Mutating a minibinder against toxin RelE

The target was toxin RelE from Erysipelotrichales: MNWDYVLTEEAKKDFKKMDGTQKQIVLAMLEKLRINPLPKFKGGYGIPLGNDTTTGNLSTYLKLKARGFGIRIVYELIEEDGISKVIVIGMREDKKVYKQAVKRIRQQKAD

The starting binder was a 72-residue minibinder: QKISKEEFERRLKIMEKLAKFIERRARKKGRPSPRERLLLYYARMALKFAESDQEAFRKYFNKVLNFIMDDD

Structure prediction before any mutation:
């Protein structure tokens, strides 16, 4: 299976705000999406967001975390196309990143 | 498994820039933190083997990624 990723326009803006070290860490994290974006229980690197009551309904979405660097990536895996659609690249607490992801996903679905 | 030339060059560039930016930050602070030292070591090992031992390059590239991507 050939995996790739694309960034939403909002995720591109998130990436541009980062400093040089953070950008390289994000690019290394995104390489995992080229290697295996499947959920961890299927042998991939993705952490399912699930139907967690604290984050809303993100059951079709996954995250990557860079522990110690404070970076979170939320993506949608479009498995039939082999594409990971990156929704948010964020710093800080999971709660804020996930709320931003929900907002962007709802806006995406309205389109 | 073998990676494409494009994939190899992309990964090599990431390792080069990561090492460069960590060194720059460490110089500004006077010395690297323990986390920065380990990450720099893995990146430099990947760069060391990039042209001579692609299996070693892949190993150290994966050590960088696993170090970055640790849960919690």
């Amino acid at each position: 299976m050939n995996w790739d990723y694309v960034l939403t326009e909002e995720a591109k803006k998130d990436f541009k705000k980062m400093d040089g070290t953070q950008k390289q860490i994000v690019l290394a994290m995104l390489e995992k999406l080229r290697i295996n974006p499947l959920p961890k229980f299927k042998g991939g690197y993705g952490i399912p967001l699930g139907n967690d009551t604290t984050t809303g309904n993100l059951s079709t979405y996954l995250k990557l975390k860079a522990r110690g660097f404070g970076i979170r990536i939320v993506y949608e895996l479009i498995e039939e196309d082999g594409i990971s659609k990156v929704i948010v690249i964020g710093m800080r607490e999971d709660k804020k990143v996930y709320k931003q992801a929900v907002k962007r996903i709802r806006q995406q679905k309205a389109d | 498994q073998k990676i494409s030339k494009e994939e190899f060059e992309r990964r090599l560039k990431i390792m080069e820039k990561l090492a460069k930016f960590i060194e720059r930050r460490a110089r500004k602070k006077g010395r690297p933190s323990p986390r920065e030292r380990l990450l720099l070591y893995y990146a430099r090992m990947a760069l060391k083997f990039a042209e001579s031992d692609q299996e070693a390059f892949r190993k150290y590239f994966n050590k960088v990624l696993n170090f970055i991507m640790d849960d919690d």

Every structure and binding outcome here came from computational prediction, not measurement.

1. The first mutant combined F21E and R35Y, and the pair was predicted to benefit binding. The starting binder could not be placed reliably on the target, but now its Glu21, in helix 1, rested against target Gly20 and Thr21. Binder Tyr35, in helix 2, made no consistent contact, although an indirect contribution could not be excluded. This mutant became the working design.

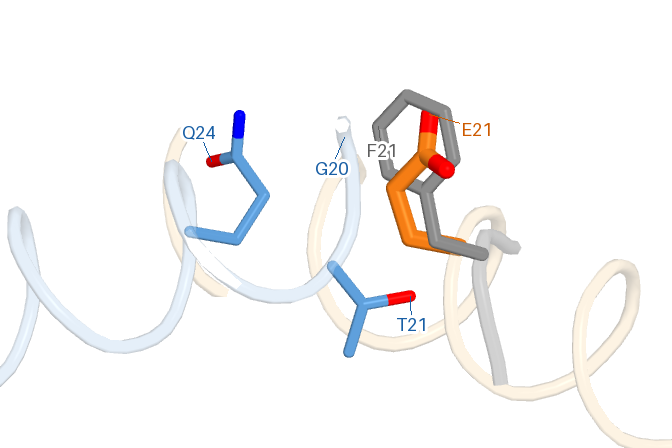
F21E is shown near target Gly20, Thr21 and Gln24, with the old side chain gray, the new one orange and target residues blue. These views use one predicted model apiece and draw its polar contacts as dashes; some don't hold up in repeat predictions, and the text doesn't count them.

2. The model suggested that I68V left affinity lower than before. Binder Ile68, in helix 3, had packed against target Ile25 and Ala66, and with valine no reliable binding arrangement emerged. Valine is one carbon smaller, so in this version of the binder it may have fallen short of that nonpolar patch. Ile68 was retained.

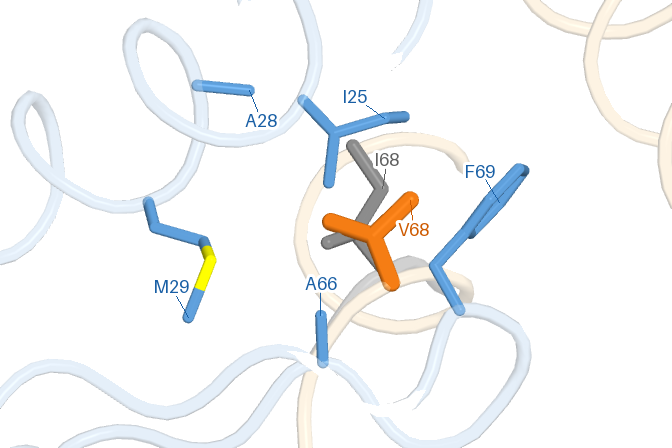
I68V is shown with target Ile25, Ala66 and Phe69.

3. Here I14P with E21M lowered predicted binding sharply. In helix 1, binder Ile14 had lain against target Leu27, Ala28 and Glu31, and binder Glu21 against target Gly20 and Thr21. The mutant had no dependable placement and was dropped. Proline lacks the backbone NH that helical hydrogen bonding needs, making it a plausible culprit, but methionine could have contributed.

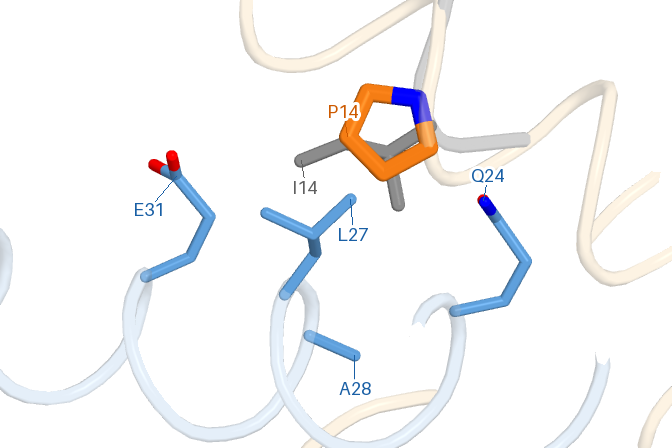
I14P is shown with target Leu27, Ala28 and Glu31.

4. The binder was modified through R25H, and its computed affinity fell. Arg25, in helix 1, had only grazed target Asp19 and Thr21, so direct contacts hardly explained why the mutant's position became uncertain. Perhaps the long, positive arginine offered an attraction to the aspartate that a shorter, mostly neutral histidine could not. Arg25 stayed.

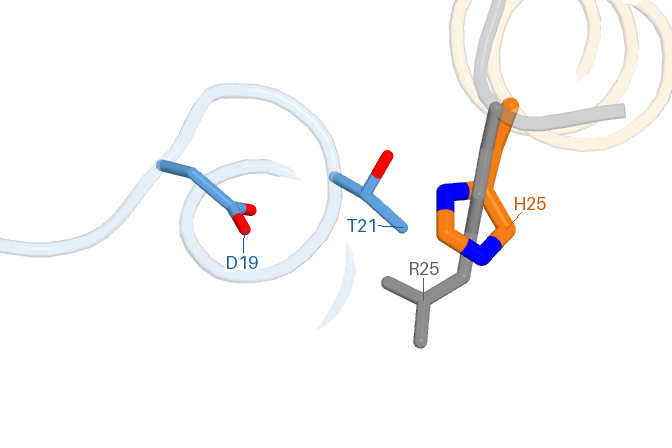
R25H is shown beside target Asp19 and Thr21.

5. With E21D and D72Q, the binder was predicted to be looser than the working design. Binder Glu21 had met target Gly20 and Thr21, while the terminal Asp72 had just brushed target Arg67. Aspartate keeps glutamate's charge with less reach, so length may have mattered at position 21. With two mutations and no trustworthy complex, that remained a guess, and neither was kept.

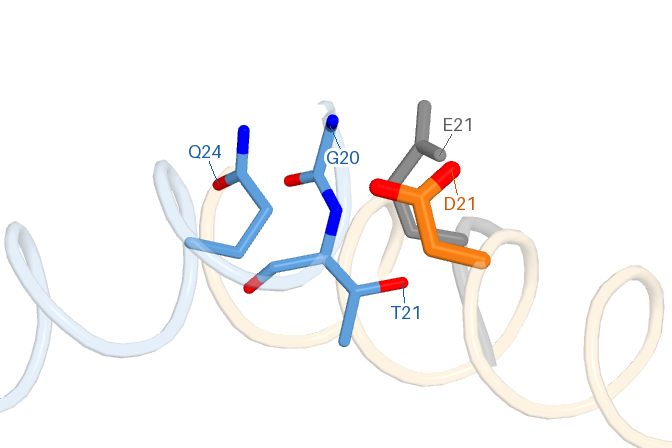
E21D is shown with target Gly20, Thr21 and Gln24.

6. For modelled binding, K17N with I22F was beneficial. In helix 1, binder Ile22 had made no lasting contact, whereas the larger Phe22 reached target Thr21, Ile25 and Phe69. Binder Asn17 touched target Gln24 more lightly than lysine had. Binder Glu21 gained a hydrogen bond to the target's Thr21 backbone, although binder residues 14, 18 and 21 lost some packing. The aromatic ring's hydrophobic contacts plausibly helped, but were not tested alone. Both mutations were carried forward.

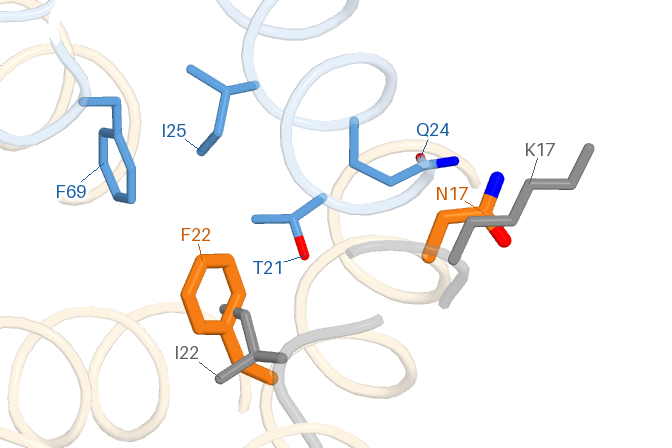
I22F and K17N are shown with target Thr21, Gln24, Ile25 and Phe69.

7. The model indicated that R10A left affinity lower. Binder Arg10, in helix 1, had leaned on target Glu31 and Arg34, and the alanine mutant found no convincing fit. The long side chain's packing, perhaps with attraction to Glu31, apparently outweighed the cost of lying near another positive arginine. The working design kept Arg10.

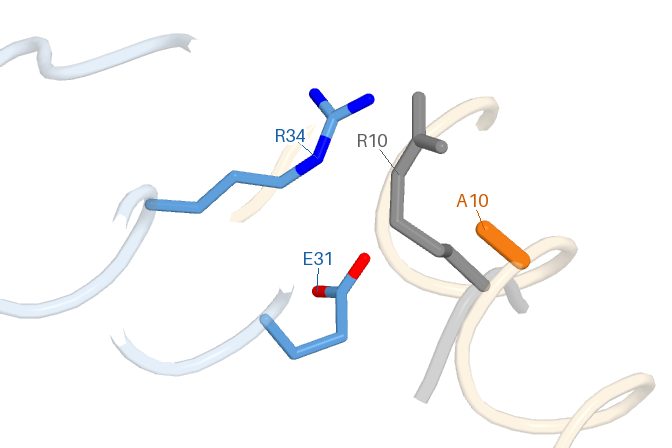
R10A is shown beside target Glu31 and Arg34.

8. Here E7F with R10M greatly lowered predicted binding. Binder Glu7, in helix 1, had formed a salt bridge with target Arg34, despite sitting near the like-charged target Glu31, and binder Arg10 had packed against both. Two hydrophobic replacements probably suited this charged patch poorly, though there was no reliable complex to inspect. Both were discarded.

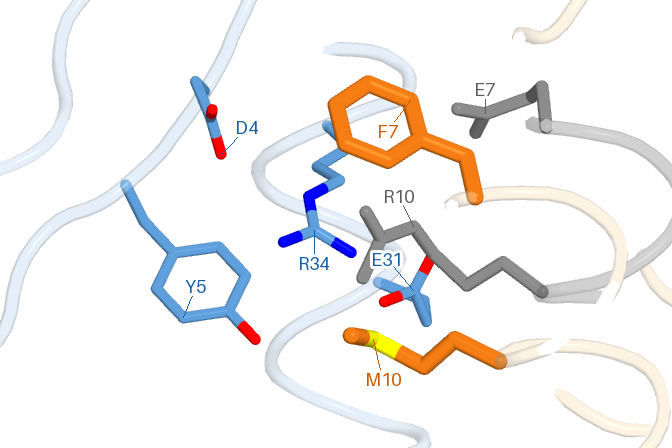
R10M and E7F are shown with target Asp4, Tyr5, Glu31 and Arg34.

9. The binder received E7I and N66L, and its expected affinity fell steeply. Isoleucine could not reproduce binder Glu7's salt bridge to target Arg34, nor could leucine's side chain hydrogen-bond to target Lys32 in place of Asn66 in helix 3. Either loss might explain why the mutant had no well-defined position on the target. Neither mutation was adopted.

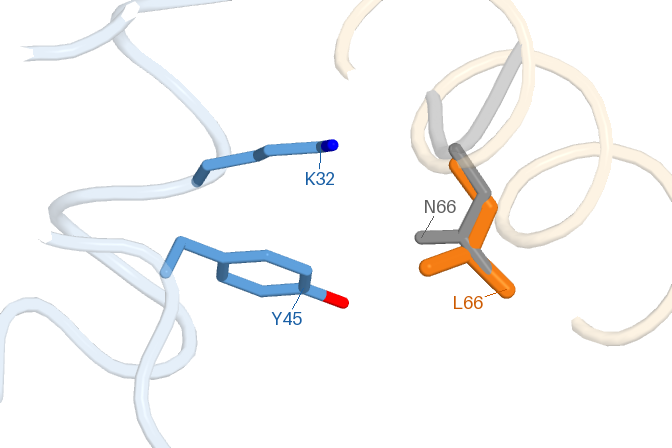
N66L is shown beside target Lys32 and Tyr45.

10. With D72E, the binder was predicted to be about on par with the working design. Asp72, at the end of the binder's tail, had scarcely met target Arg67, and Glu72 had no regular partner. Binder Tyr35 lost its packing on target Gly68, and binder Asp70 its salt bridge to target Arg67, without evident net cost. Asp72 remained.

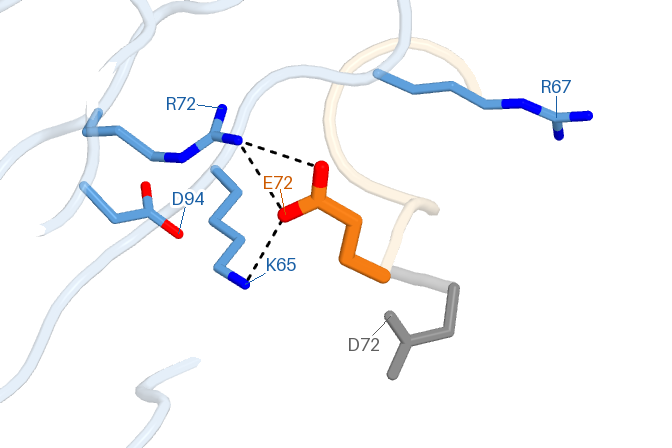
D72E is shown with target Lys65, Arg67, Arg72 and Asp94.

11. For predicted binding, Y35I with L65F was very harmful. Binder Tyr35 had by now settled against target Gly68 and Phe69, while Leu65 in helix 3 lay against target Ala28, Glu31 and Lys32. Isoleucine may have lacked the ring's reach, or phenylalanine may have crowded the target helix. The mutant could not be positioned with confidence and was set aside.

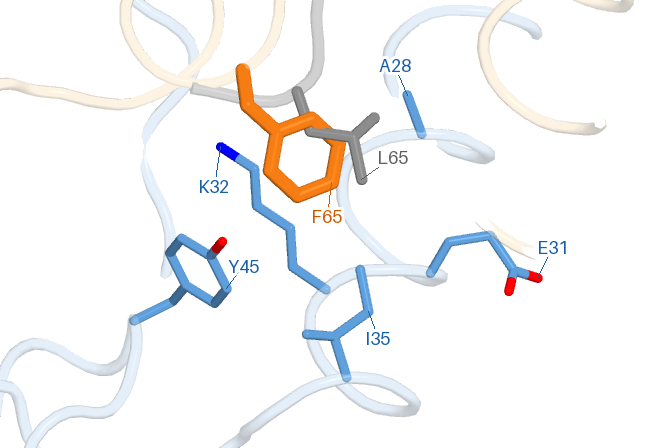
L65F is shown with target Ala28, Glu31, Lys32, Ile35 and Tyr45.

12. The model suggested that R10W, I68E, M69Y and D72I together left affinity far lower. Binder Arg10 had contacted target Glu31 and Arg34, Ile68 target Ile25, and Met69 target Met29, Lys32 and Leu64, while Asp72 was peripheral. Putting a charge against a nonpolar residue and adding bulky rings were both plausible liabilities, but no credible complex emerged and the effects could not be separated. All four were dropped.

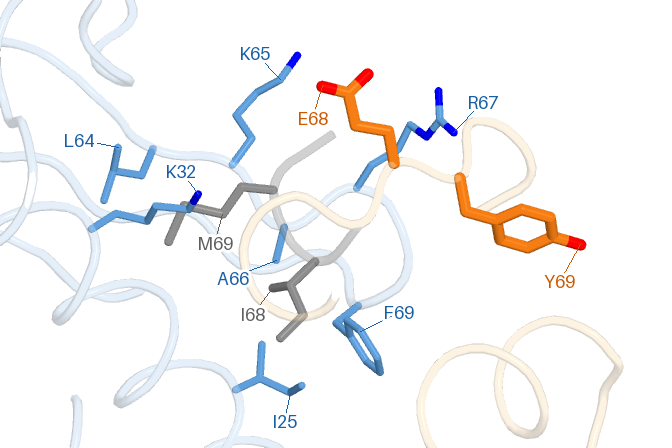
M69Y and I68E, overlaid on the earlier design's pose, are shown with target Ile25, Lys32 and Leu64.

13. Here M69L raised predicted binding. In helix 3, binder Leu69 kept methionine's contact with target Lys32 and exchanged target Met29 and Leu64 for Tyr45. Binder Asn66 lost its hydrogen bond to target Lys32, and Ile68 its packing on target Ile25, so the contacts did not readily explain the gain. The less flexible leucine may have been cheaper to fix in place. It entered the working design.

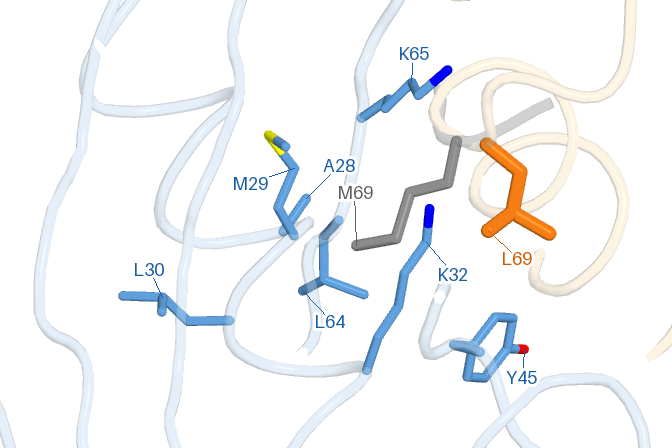
M69L is shown with target Met29, Lys32, Tyr45 and Leu64.

14. The binder was altered through I14L, and its computed affinity rose. Leu14 kept isoleucine's contacts with target Ala28 and Glu31 and added Leu27. Leucine branches farther from the backbone and favors helices, which may have improved the fit. Elsewhere, binder Tyr35 and the Phe67 backbone engaged target Arg67, and Asn66 regained its hydrogen bond to target Lys32, while binder Arg11 and Phe61 lost packing on target Ile35. Leu14 was kept.

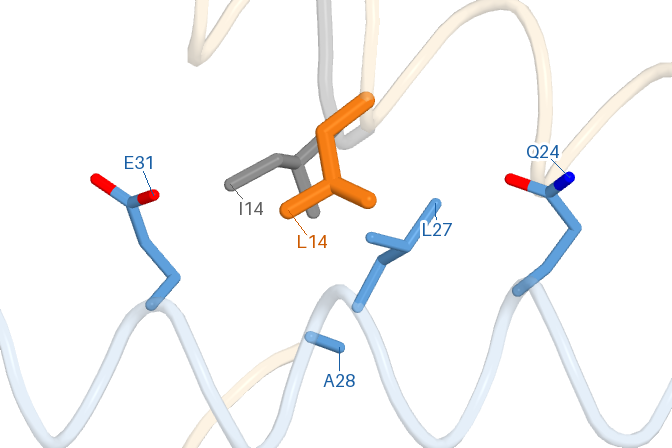
I14L is shown with target Leu27, Ala28 and Glu31.

15. With L14M and E21L, the binder was predicted to be much looser than the working design. Binder Met14 held target Ala28 and Glu31 but lost Leu27. Binder Leu21 still touched target Thr21 and Gln24, but gave up Gly20 and the hydrogen bonding to Thr21. Nearby, binder Phe22 and Arg25 also lost packing, suggesting that this stretch of helix 1 sat less snugly. The pair was rejected.

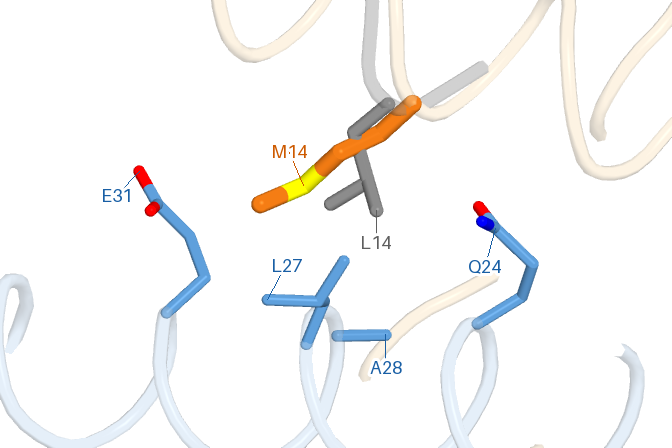
L14M is shown with target Gln24, Leu27, Ala28 and Glu31.

16. For modelled binding, the combination of S4T, F22V, I68V and D70G was beneficial. Binder position 4 stayed out of steady contact, and Val22 surrendered the ring's packing, only skimming target Thr21. Binder Val68 met target Phe69, replacing isoleucine's contacts with target Ile25 and Arg67. In the tail, Gly70 hydrogen-bonded backbone to backbone with target Arg67, where Asp70 had paired with Lys65. Binder Arg10, Arg11 and Leu18 gained packing, while Tyr35 and Asn66 lost contacts. Glycine's flexibility may have allowed a rearrangement that accommodated I68V, earlier unfavorable alone, but no single mutation could be credited. All four were carried forward.

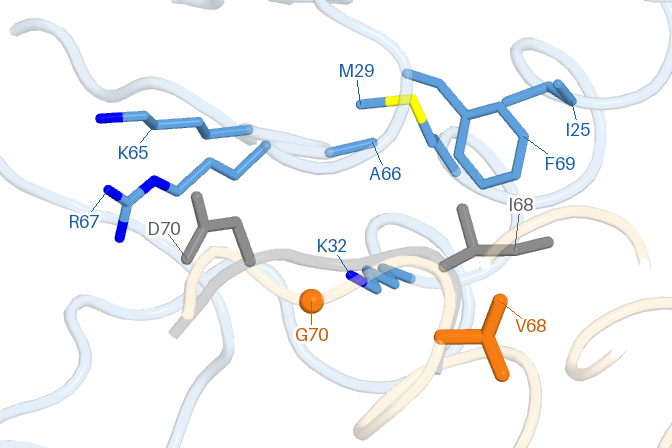
D70G and I68V are shown with target Ile25, Lys65, Arg67 and Phe69.

17. The model indicated that E21P with F61Y left affinity lower. Binder Pro21 kept a backbone hydrogen bond to target Thr21 but lost glutamate's packing on target Gly20, Thr21 and Gln24. Tyr61 in helix 3, like phenylalanine, only brushed target Glu31 and Ile35. Binder Arg11 lost its hold on those two residues, and Leu65 its packing on target Lys32. Proline may have distorted helix 1, though tyrosine could have shared the blame. Neither was kept.

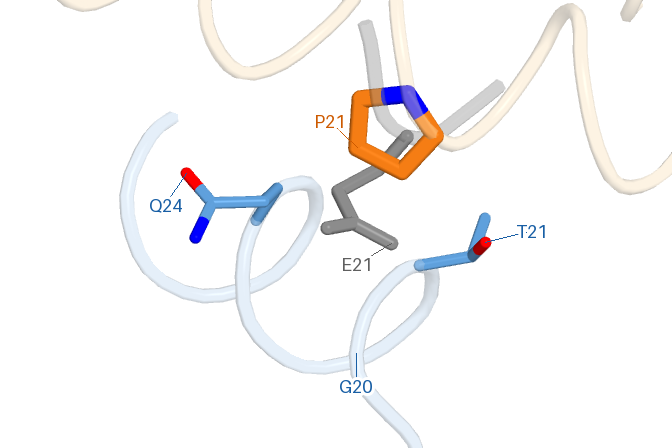
E21P is shown with target Gly20, Thr21 and Gln24.

18. Here R11L with L69F lowered predicted binding severely. Binder Arg11, in helix 1, had formed a salt bridge with target Glu31 and rested on Ile35. Binder Leu69 had touched target Phe69 and hydrogen-bonded through its backbone to target Lys32. Losing the charge or forcing in a larger ring could each explain the lack of a reliable complex. The working design stood.

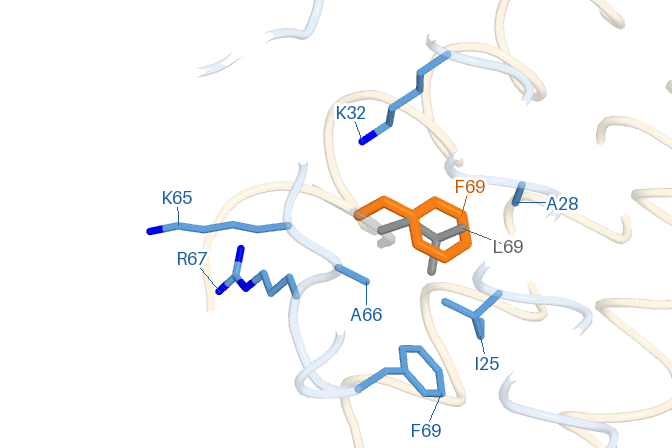
L69F is shown with target Ile25, Lys32 and Phe69.

The best design was mutant 16, with a confidently modelled interface and far better predicted binding than the start: QKITKEEFERRLKLMENLAKEVERRARKKGRPSPYERLLLYYARMALKFAESDQEAFRKYFNKVLNFVLGDD

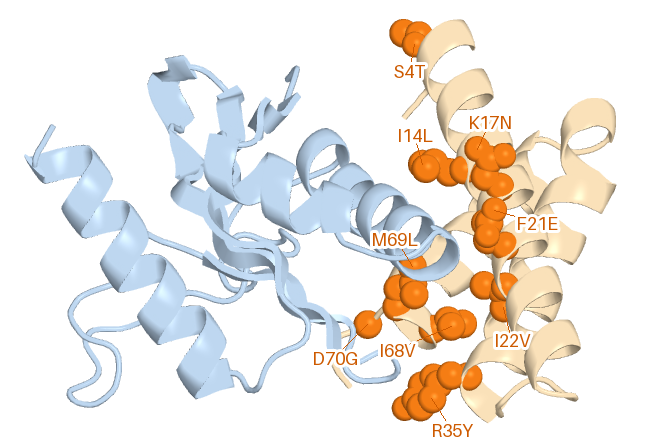
The final complex is shown with the target pale blue, the binder pale orange and side chains that differ from the start as orange spheres.

The predictions favored a binder whose helix 1 matched the changing chemistry along the target. Charged residues at binder positions 7, 10 and 11 suited target Glu31 and Arg34. Leucines at 14 and 18 covered target Leu27, Ala28 and Ile25, with Asn17 against target Gln24. Farther along, binder Glu21 fitted target Gly20, Thr21 and Gln24, and binder Arg25 paired with target Asp19.

On the remaining surface, the models favored binder Tyr35, Leu39, Val68 and Leu69 gathered around target Phe69, Leu65 against target Ala28 and Lys32, and a polar Asn66 hydrogen-bonding to target Tyr45. In the tail, Gly70 paired with the target's Arg67 backbone and Asp71 formed a salt bridge with target Lys40. The predictions argued against shortening Arg10 or Arg25. Less certainly, since these mutations came in combinations, they also disfavored replacing Glu21, putting proline in helix 1, making the charged positions hydrophobic, burying a charge at 68 and placing aromatic rings at 65 or 69.